The target is a bacterial DUF1090 domain-containing protein.

Target sequence: MLKASGVVLSILSFYSFASLNCSGFSGCERKYCEIEQQIENAQLANNQKKIEGLKVALAEAKSNCSDTKLKQDLADEIKETKDKIAEYNLDLQEAKGSGKDNKVRKYQNKIQEEERKLESLLQELSELG

Starting minibinder sequence: DPPPSAEAVLEVILRALPKHLEAVARIRQQARRVRRRARRTGDDPYARERLAQLRRRFRKKTRQFLEQVPSLLALLQ

Modelled complex:
Amino acid sequence: MLKASGVVLSILSFYSFASLNCSGFSGCERKYCEIEQQIENAQLANNQKKIEGLKVALAEAKSNCSDTKLKQDLADEIKETKDKIAEYNLDLQEAKGSGKDNKVRKYQNKIQEEERKLESLLQELSELG
Amino acid sequence: DPPPSAEAVLEVILRALPKHLEAVARIRQQARRVRRRARRTGDDPYARERLAQLRRRFRKKTRQFLEQVPSLLALLQ
């Protein structure tokens, strides 16, 4: 049976090829793996321009990634995400005080989205040790 | 694996600028909201701290963008 570690088929109808390959990597190696998965998805979609752009992104990542730089970038991104959550919470409080139910729902959704991103970033940082 | 073509590298550089401008636009929008809220509430010291945070974020995003362009150009060498 072919080990499809580097092959990722996107599109829901092709999800029989489970993409667990990158879960075994951390740090820079996981970053390369994730870009390689996006390349495979673009190949399946026959999107040649996206394939070429992702190959540029992979080359840039390989020339610039180190675990020290990755930790610093993660710490910065975590702080930025926390700042966004704090700003959305202030917007949410204002919308609640004004009785604007549509804006309340909008900011609740934005906060939830940023909180999921924050959780993912914190997990990634913990995996760098 | 052949090196990326100059056209592909330039396309990525050109797409990086609109992404950076979108990030700047979001920062500008938040700054406008902070100033508008401060005018309603009179809370100038709070607004000043929030605007300083947004200025720091703008400088960081700009530095990240400016570091990206030389990195991408180096792929052509």

All structures and outcomes described here are model-based predictions, and none has been tested by experiment.

In the first step, the S5V/V12A variant was predicted to perform on par with the starting design. The starting binder could not be placed reliably on the target. In the variant, Val5 in the binder's opening loop grazed target Glu52, and Ala12 in its first helix grazed target Val56. These contacts were marginal, and neither swap was kept.

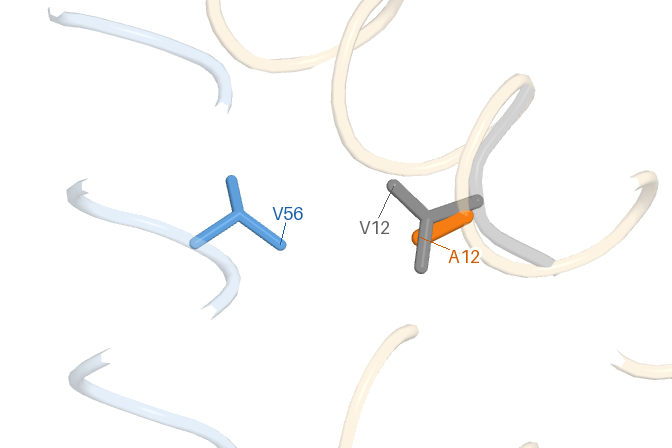
V12A near target Val56, with the old binder laid onto the new pose, the old side chain gray, the new one orange and target residues blue. Each close-up shows one of several predicted models, with close polar atoms joined by dashes; the text follows the consensus of the predictions, so the two can differ.

A8F/R57N was a predicted loss for binding. It put an aromatic ring into the binder's first helix and removed a positive charge from the second. Neither the starting design nor the variant settled into a dependable pose, so contacts could not explain the result.

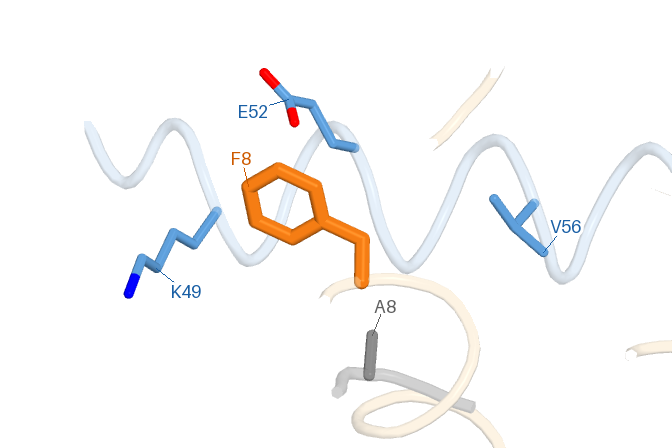
A8F with target Lys49, Glu52 and Val56.

Under K60A/S71E, the computed affinity moved downward. The binder lost a lysine from its second helix and gained an acid in its third, making it less positive overall. That might suit an acid-rich target poorly, but the pose remained too uncertain to tell.

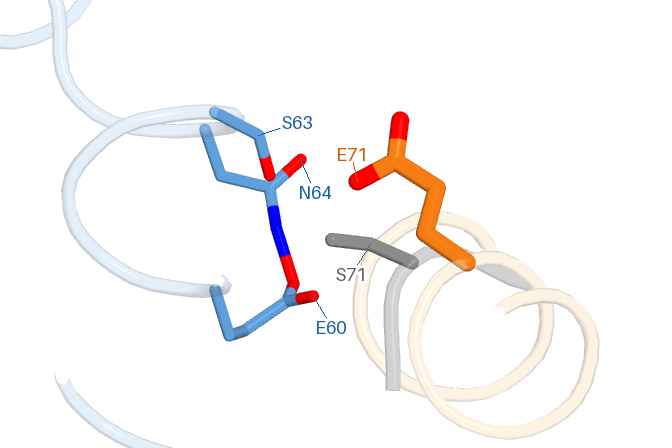
S71E with target Glu60, Ser63 and Asn64.

The A23S/K60R variant was also modelled as performing worse than the starting design. These swaps preserved charge, adding a hydroxyl to the first helix and exchanging an amine for a guanidinium group in the second. Again there was no reliable pose to interpret.

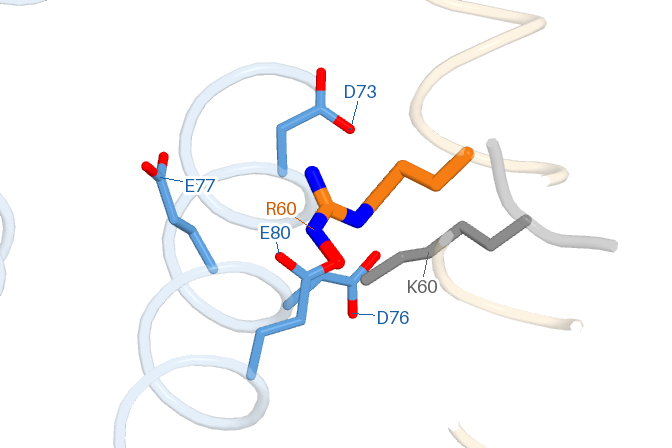
K60R with target Asp73, Asp76, Glu77 and Glu80.

A16H/E49K was a predicted gain for binding, and the binder now took up a defined position. His16, in its first helix, only brushed target Glu60, while Lys49, in its second, made no lasting contact, so direct contacts did not account for the gain. Turning an acid into a base may have helped general attraction to the target's acidic surface, though the swaps were not tried separately. Both were carried forward in the best design so far.

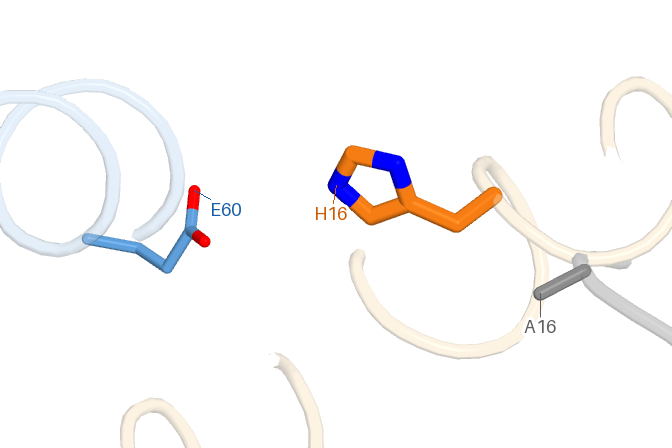
A16H with target Glu60.

Under K60R/Q64K, the modelled affinity fell below that of the best design so far. In the binder's second helix, Lys60 had formed salt bridges with target Asp73 and Asp76, and Gln64 had hydrogen-bonded to Asp73. The variant could no longer be placed with confidence. Both new side chains were positive, so matching charge alone was apparently not enough at this acidic patch.

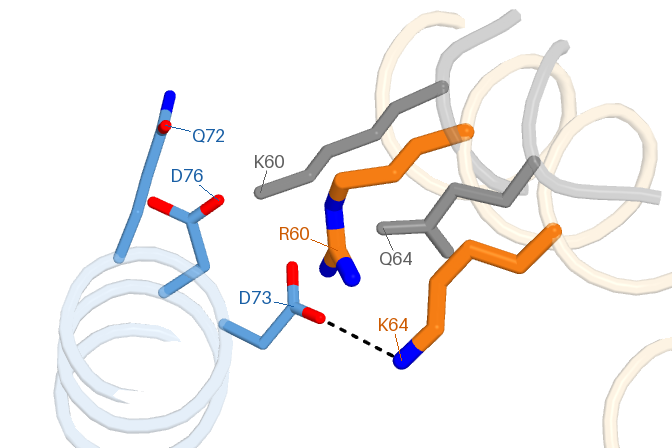
K60R/Q64K with target Gln72, Asp73 and Asp76.

Against the target, the K60R/S71A variant was predicted to perform far worse than the best design so far. It again replaced the lysine that paired with target Asp73 and Asp76, and it removed the hydroxyl of Ser71, in the binder's third helix, which had hydrogen-bonded to target Asn64. The pose became unreliable. Every variant containing Arg60 had now fared worse, suggesting that lysine fitted better, although each had carried another swap too.

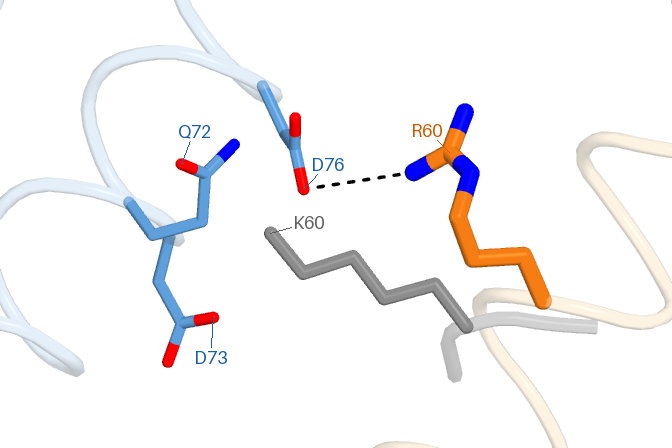
K60R with target Gln72, Asp73 and Asp76.

P4F/R37H was a large loss for predicted binding. Pro4, in the binder's opening loop, had rested against target Val56. Arg37, in the first helix, had lain against target Leu90 and formed a salt bridge with Asp91. No dependable pose remained. Histidine is shorter than arginine and mostly uncharged, so it probably could not fill that double role, while phenylalanine lacks the compact ring with which proline stiffens a loop.

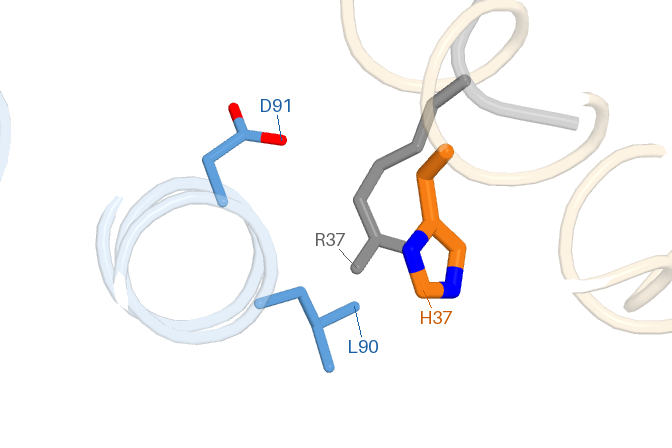
R37H with target Leu90 and Asp91.

Under E7T/E67V, the computed affinity dropped steeply and the pose became uncertain. Binder Glu7, in the first helix, had only grazed target Lys49, and Glu67, in the second, had only grazed target Lys69. Such light contacts hardly explained the drop. Each acid had faced a lysine, however, and threonine and valine both branch near the backbone, which helices tolerate poorly, so attraction or helix stability may have suffered.

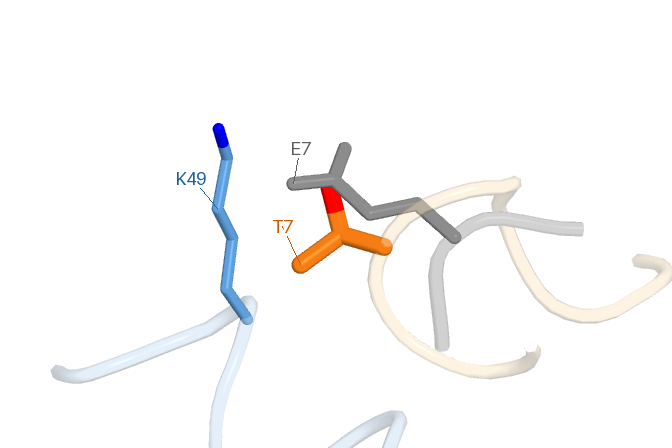
E7T with target Lys49.

The E7K/L54D variant was likewise predicted to perform far worse than the best design so far, and it had no trustworthy pose. Binder Glu7 had been at the edge of contact with target Lys49, as had Leu54, in the second helix, with target Glu80. The swaps would set a base near a base and an acid near an acid, making repulsion at either site a plausible cause.

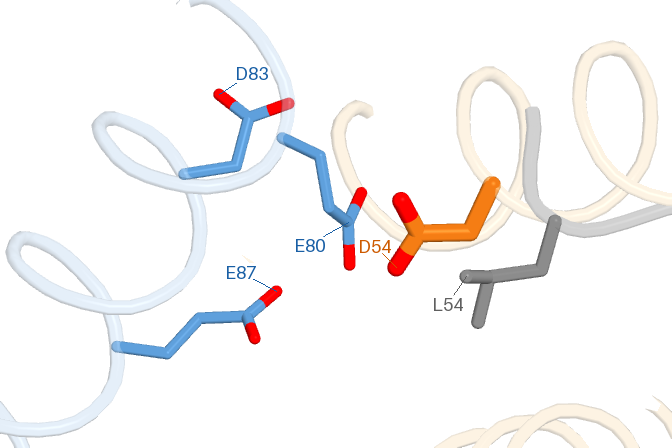
L54D with target Glu80, Asp83 and Glu87, the variant laid onto the earlier design's pose.

P4W/R50Y was a large modelled loss for binding. Binder Pro4 had packed against target Val56, while Arg50, in the second helix, had lain along target Glu87 and formed salt bridges with Glu80 and Glu87. The variant could not be positioned reliably. Tyrosine offers no positive charge to those acids, and this was another setback involving a large aromatic at position 4, so either swap could have been responsible.

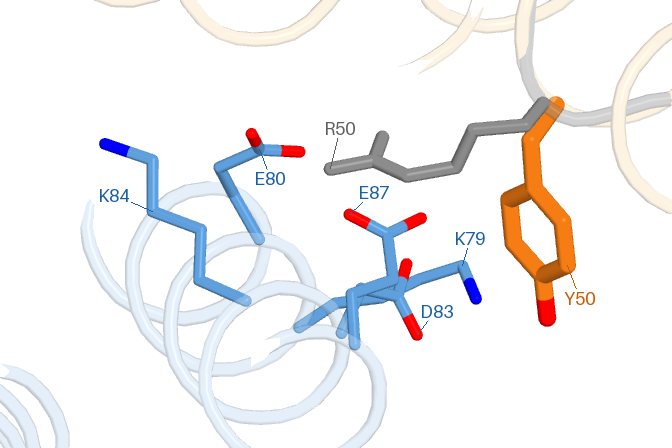
R50Y with target Lys79, Glu80, Asp83, Lys84 and Glu87, the variant laid onto the earlier design's pose.

Under R37K/S71Q, the predicted affinity declined and the pose was again in doubt. Binder Arg37 had engaged target Leu90 and Asp91, and Ser71 had hydrogen-bonded to target Asn64. Lysine keeps the charge but lacks arginine's broad, flat hydrogen-bonding group, and glutamine holds its polar end farther out than serine does. Reach and shape may therefore have mattered, and the best design so far still carried only A16H/E49K.

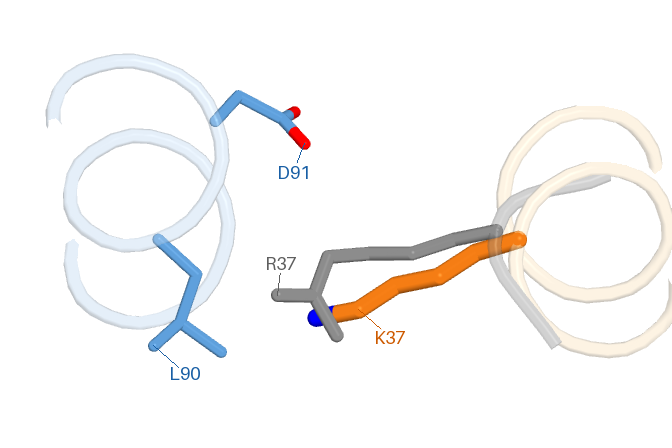
R37K with target Leu90 and Asp91.

Against the target, the R15L/Q64K variant was predicted to outperform the best design so far. In the binder's first helix, Arg15 had merely skimmed target Gln38 and Leu54, whereas Leu15 packed against Leu54, a natural pairing of nonpolar side chains. Lys64 turned the former hydrogen bond with target Asp73 into a salt bridge, while binder Lys60 gave up its own bridge to that acid. Binder Glu11 also came to rest against target Lys50.

Q64K had fared worse alongside K60R, which suggested that its partner swap mattered, but neither swap here could be credited alone. Both were kept.

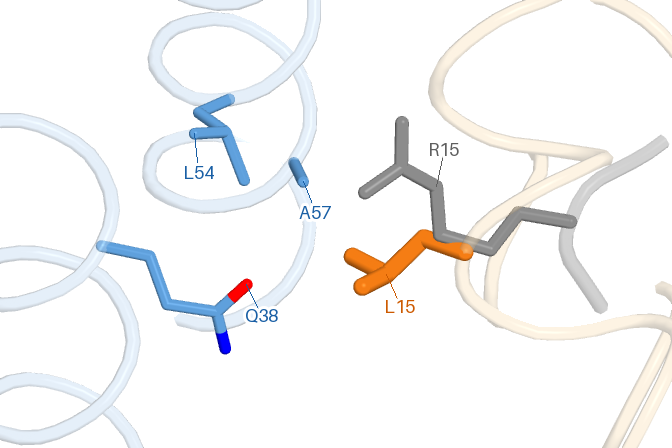
R15L with target Gln38, Leu54 and Ala57.

V34S/P70R was a large predicted loss for binding. Val34, in the binder's first helix, had lightly touched target Glu87, and Pro70, in the third, had packed against target Glu60. Neither replacement held a steady contact, even though arginine might seem a good partner for that glutamate.

The binder shifted, gaining a hydrogen bond from its Ser71 to target Asn64 and packing its Leu72 against Glu60. Meanwhile its Glu11 left target Lys50, and its Gln30 left target Lys84 and Glu87. The proline, the valine or both had probably helped to seat the helices.

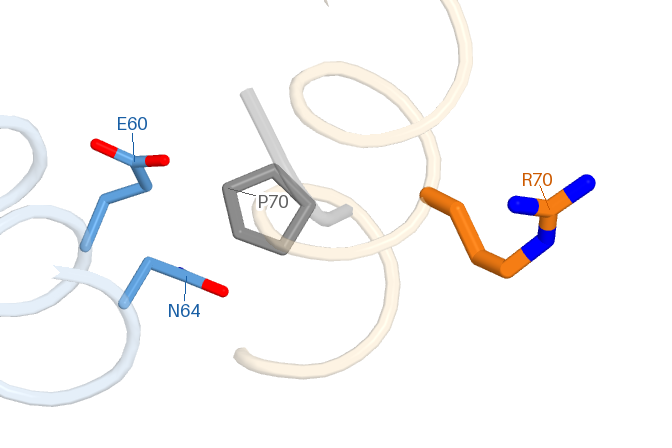
P70R with target Glu60 and Asn64.

Under Q30W/K64Y, the computed affinity stayed about where it was. Gln30, in the binder's first helix, had packed against target Lys84 and hydrogen-bonded to Glu87. Trp30 kept both interactions and spread its ring over Glu87 and Tyr88 as well. Binder Tyr64, however, exchanged the salt bridge with target Asp73 for a hydrogen bond to target Lys31. Broader packing may have offset the lost charge pair, or both changes may have mattered little. Neither was carried forward.

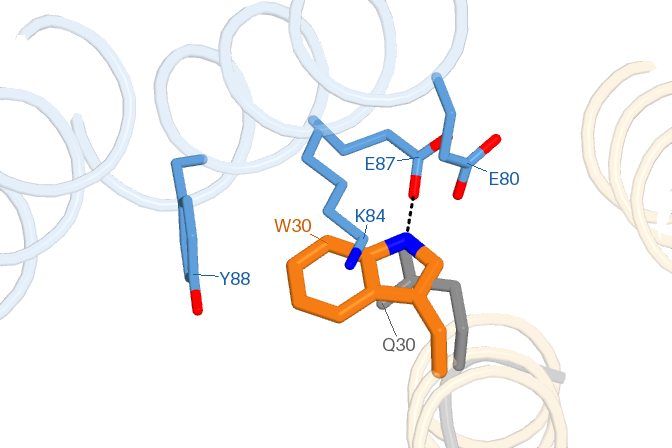
Q30W with target Glu80, Lys84, Glu87 and Tyr88.

The R26D/R57Q variant was modelled as performing better than the best design so far. Arg26, in the binder's first helix, had found no steady partner, but Asp26 formed a salt bridge with target Lys84, a base set among acids. In the second helix, Gln57 gave up the arginine's bridge to target Glu77 while still packing against Glu80.

Nearby contacts rearranged. Binder Lys61 switched from Glu77 to Glu80, which binder Arg50 released. Binder Arg37 gained a bridge to Glu87, Gln30 lost its hydrogen bond to that acid, and Tyr46 packed against target Leu90. Both swaps were kept, and their joint benefit suggested that the placement of charges counted for more than total positive charge.

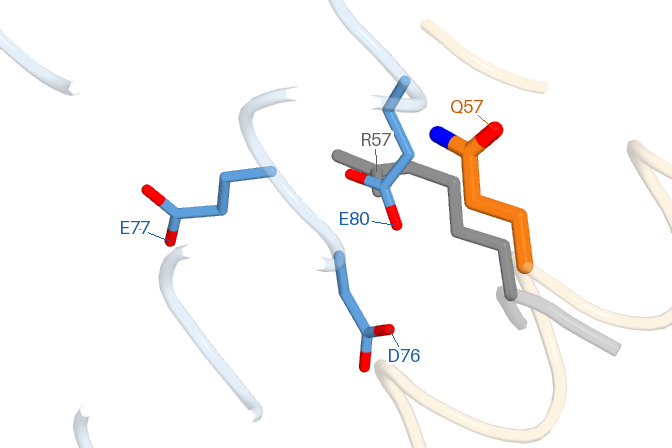
R57Q with target Asp76, Glu77 and Glu80.

Q57A/V69N was a loss for predicted binding. Binder Ala57 still packed against target Glu80, though with less surface to offer than glutamine. In the loop before the third helix, Val69 had brushed target Glu60, whereas Asn69 made no lasting contact. Binder Arg50 gained packing against target Asp83, but Ser71 lost its backbone hydrogen bond to Glu60. A disturbed loop may have loosened this part of the interface, although the smaller residue at 57 could also have contributed.

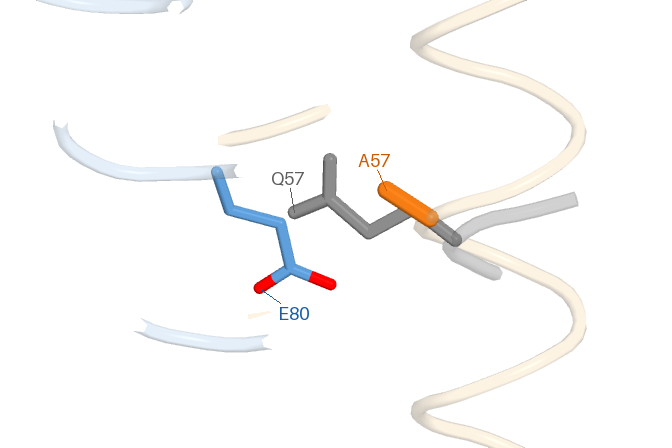
Q57A with target Glu80.

Under L15R/D26E, the modelled affinity fell sharply. Binder Leu15 had packed against target Leu54, while the restored arginine only skimmed Ile35, Gln38, Leu54 and Ala57, a largely nonpolar patch. Binder Glu26 kept the salt bridge with target Lys84, but the longer side chain also came close to the like charge of target Glu114.

Elsewhere, binder Arg56 approached another like charge, target Lys79. Binder Arg50 gained packing against Asp83, but it and Tyr46 stopped packing against Glu87, and Arg37 lost its hydrogen bond to that residue's backbone. Poorer packing and new repulsion probably both contributed, and the variant was dropped.

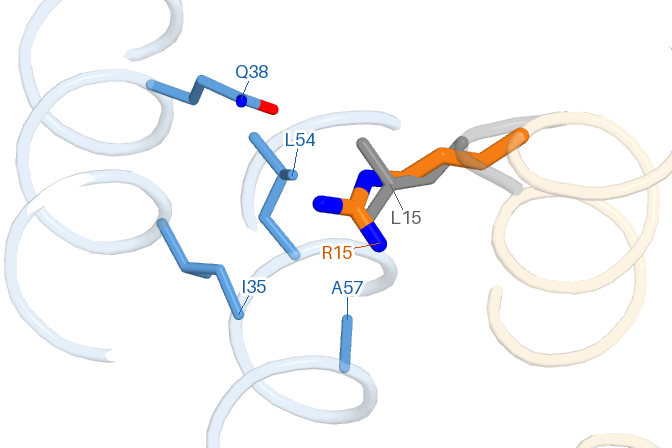
L15R with target Ile35, Gln38, Leu54 and Ala57.

The best design overall carried R15L/A16H/R26D/E49K/R57Q/Q64K. It was predicted to bind far better than the starting design, with a confidently modelled interface.

Final sequence: DPPPSAEAVLEVILLHLPKHLEAVADIRQQARRVRRRARRTGDDPYARKRLAQLRRQFRKKTRKFLEQVPSLLALLQ

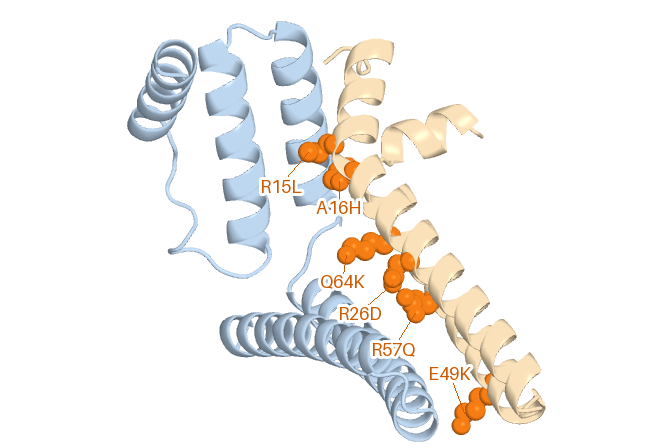
The whole final complex, with the target pale blue, the binder pale orange and the side chains that differ from the start as orange spheres.

The predictions favored a binder that met the target's long acidic stretch with well-placed bases. In the final model, binder Lys60, Lys61 and Lys64 paired with target Asp76, Glu80 and Glu77, respectively, with Lys64 also resting on Asp73 and the neutral Gln57 on Glu80. Binder Arg50 bridged to Asp83 and Glu87, Arg37 to Glu87 and Asp91, Arg33 to Asp91 and Arg40 to Glu94. Binder Tyr46 added packing against Glu87 and Leu90. Target Lys84 was best met by a short acid at binder position 26, with Gln30 packed alongside.

The models also favored compact, nonpolar side chains against the target's Gly53 to Ala57 segment: binder Leu15 on Leu54, Val12 on Gly53, Val56 and Ala57, and Pro4 on Val56. Binder Pro70 and Ser71 held target Glu60 through packing and hydrogen bonds. Since swaps always came in pairs, the warnings apply less firmly to any single position. The predictions argued against large aromatics at binder position 4, arginine at 15, 60 or 70, replacing Arg37, Arg50 or Ser71, and bringing like charges together across the interface.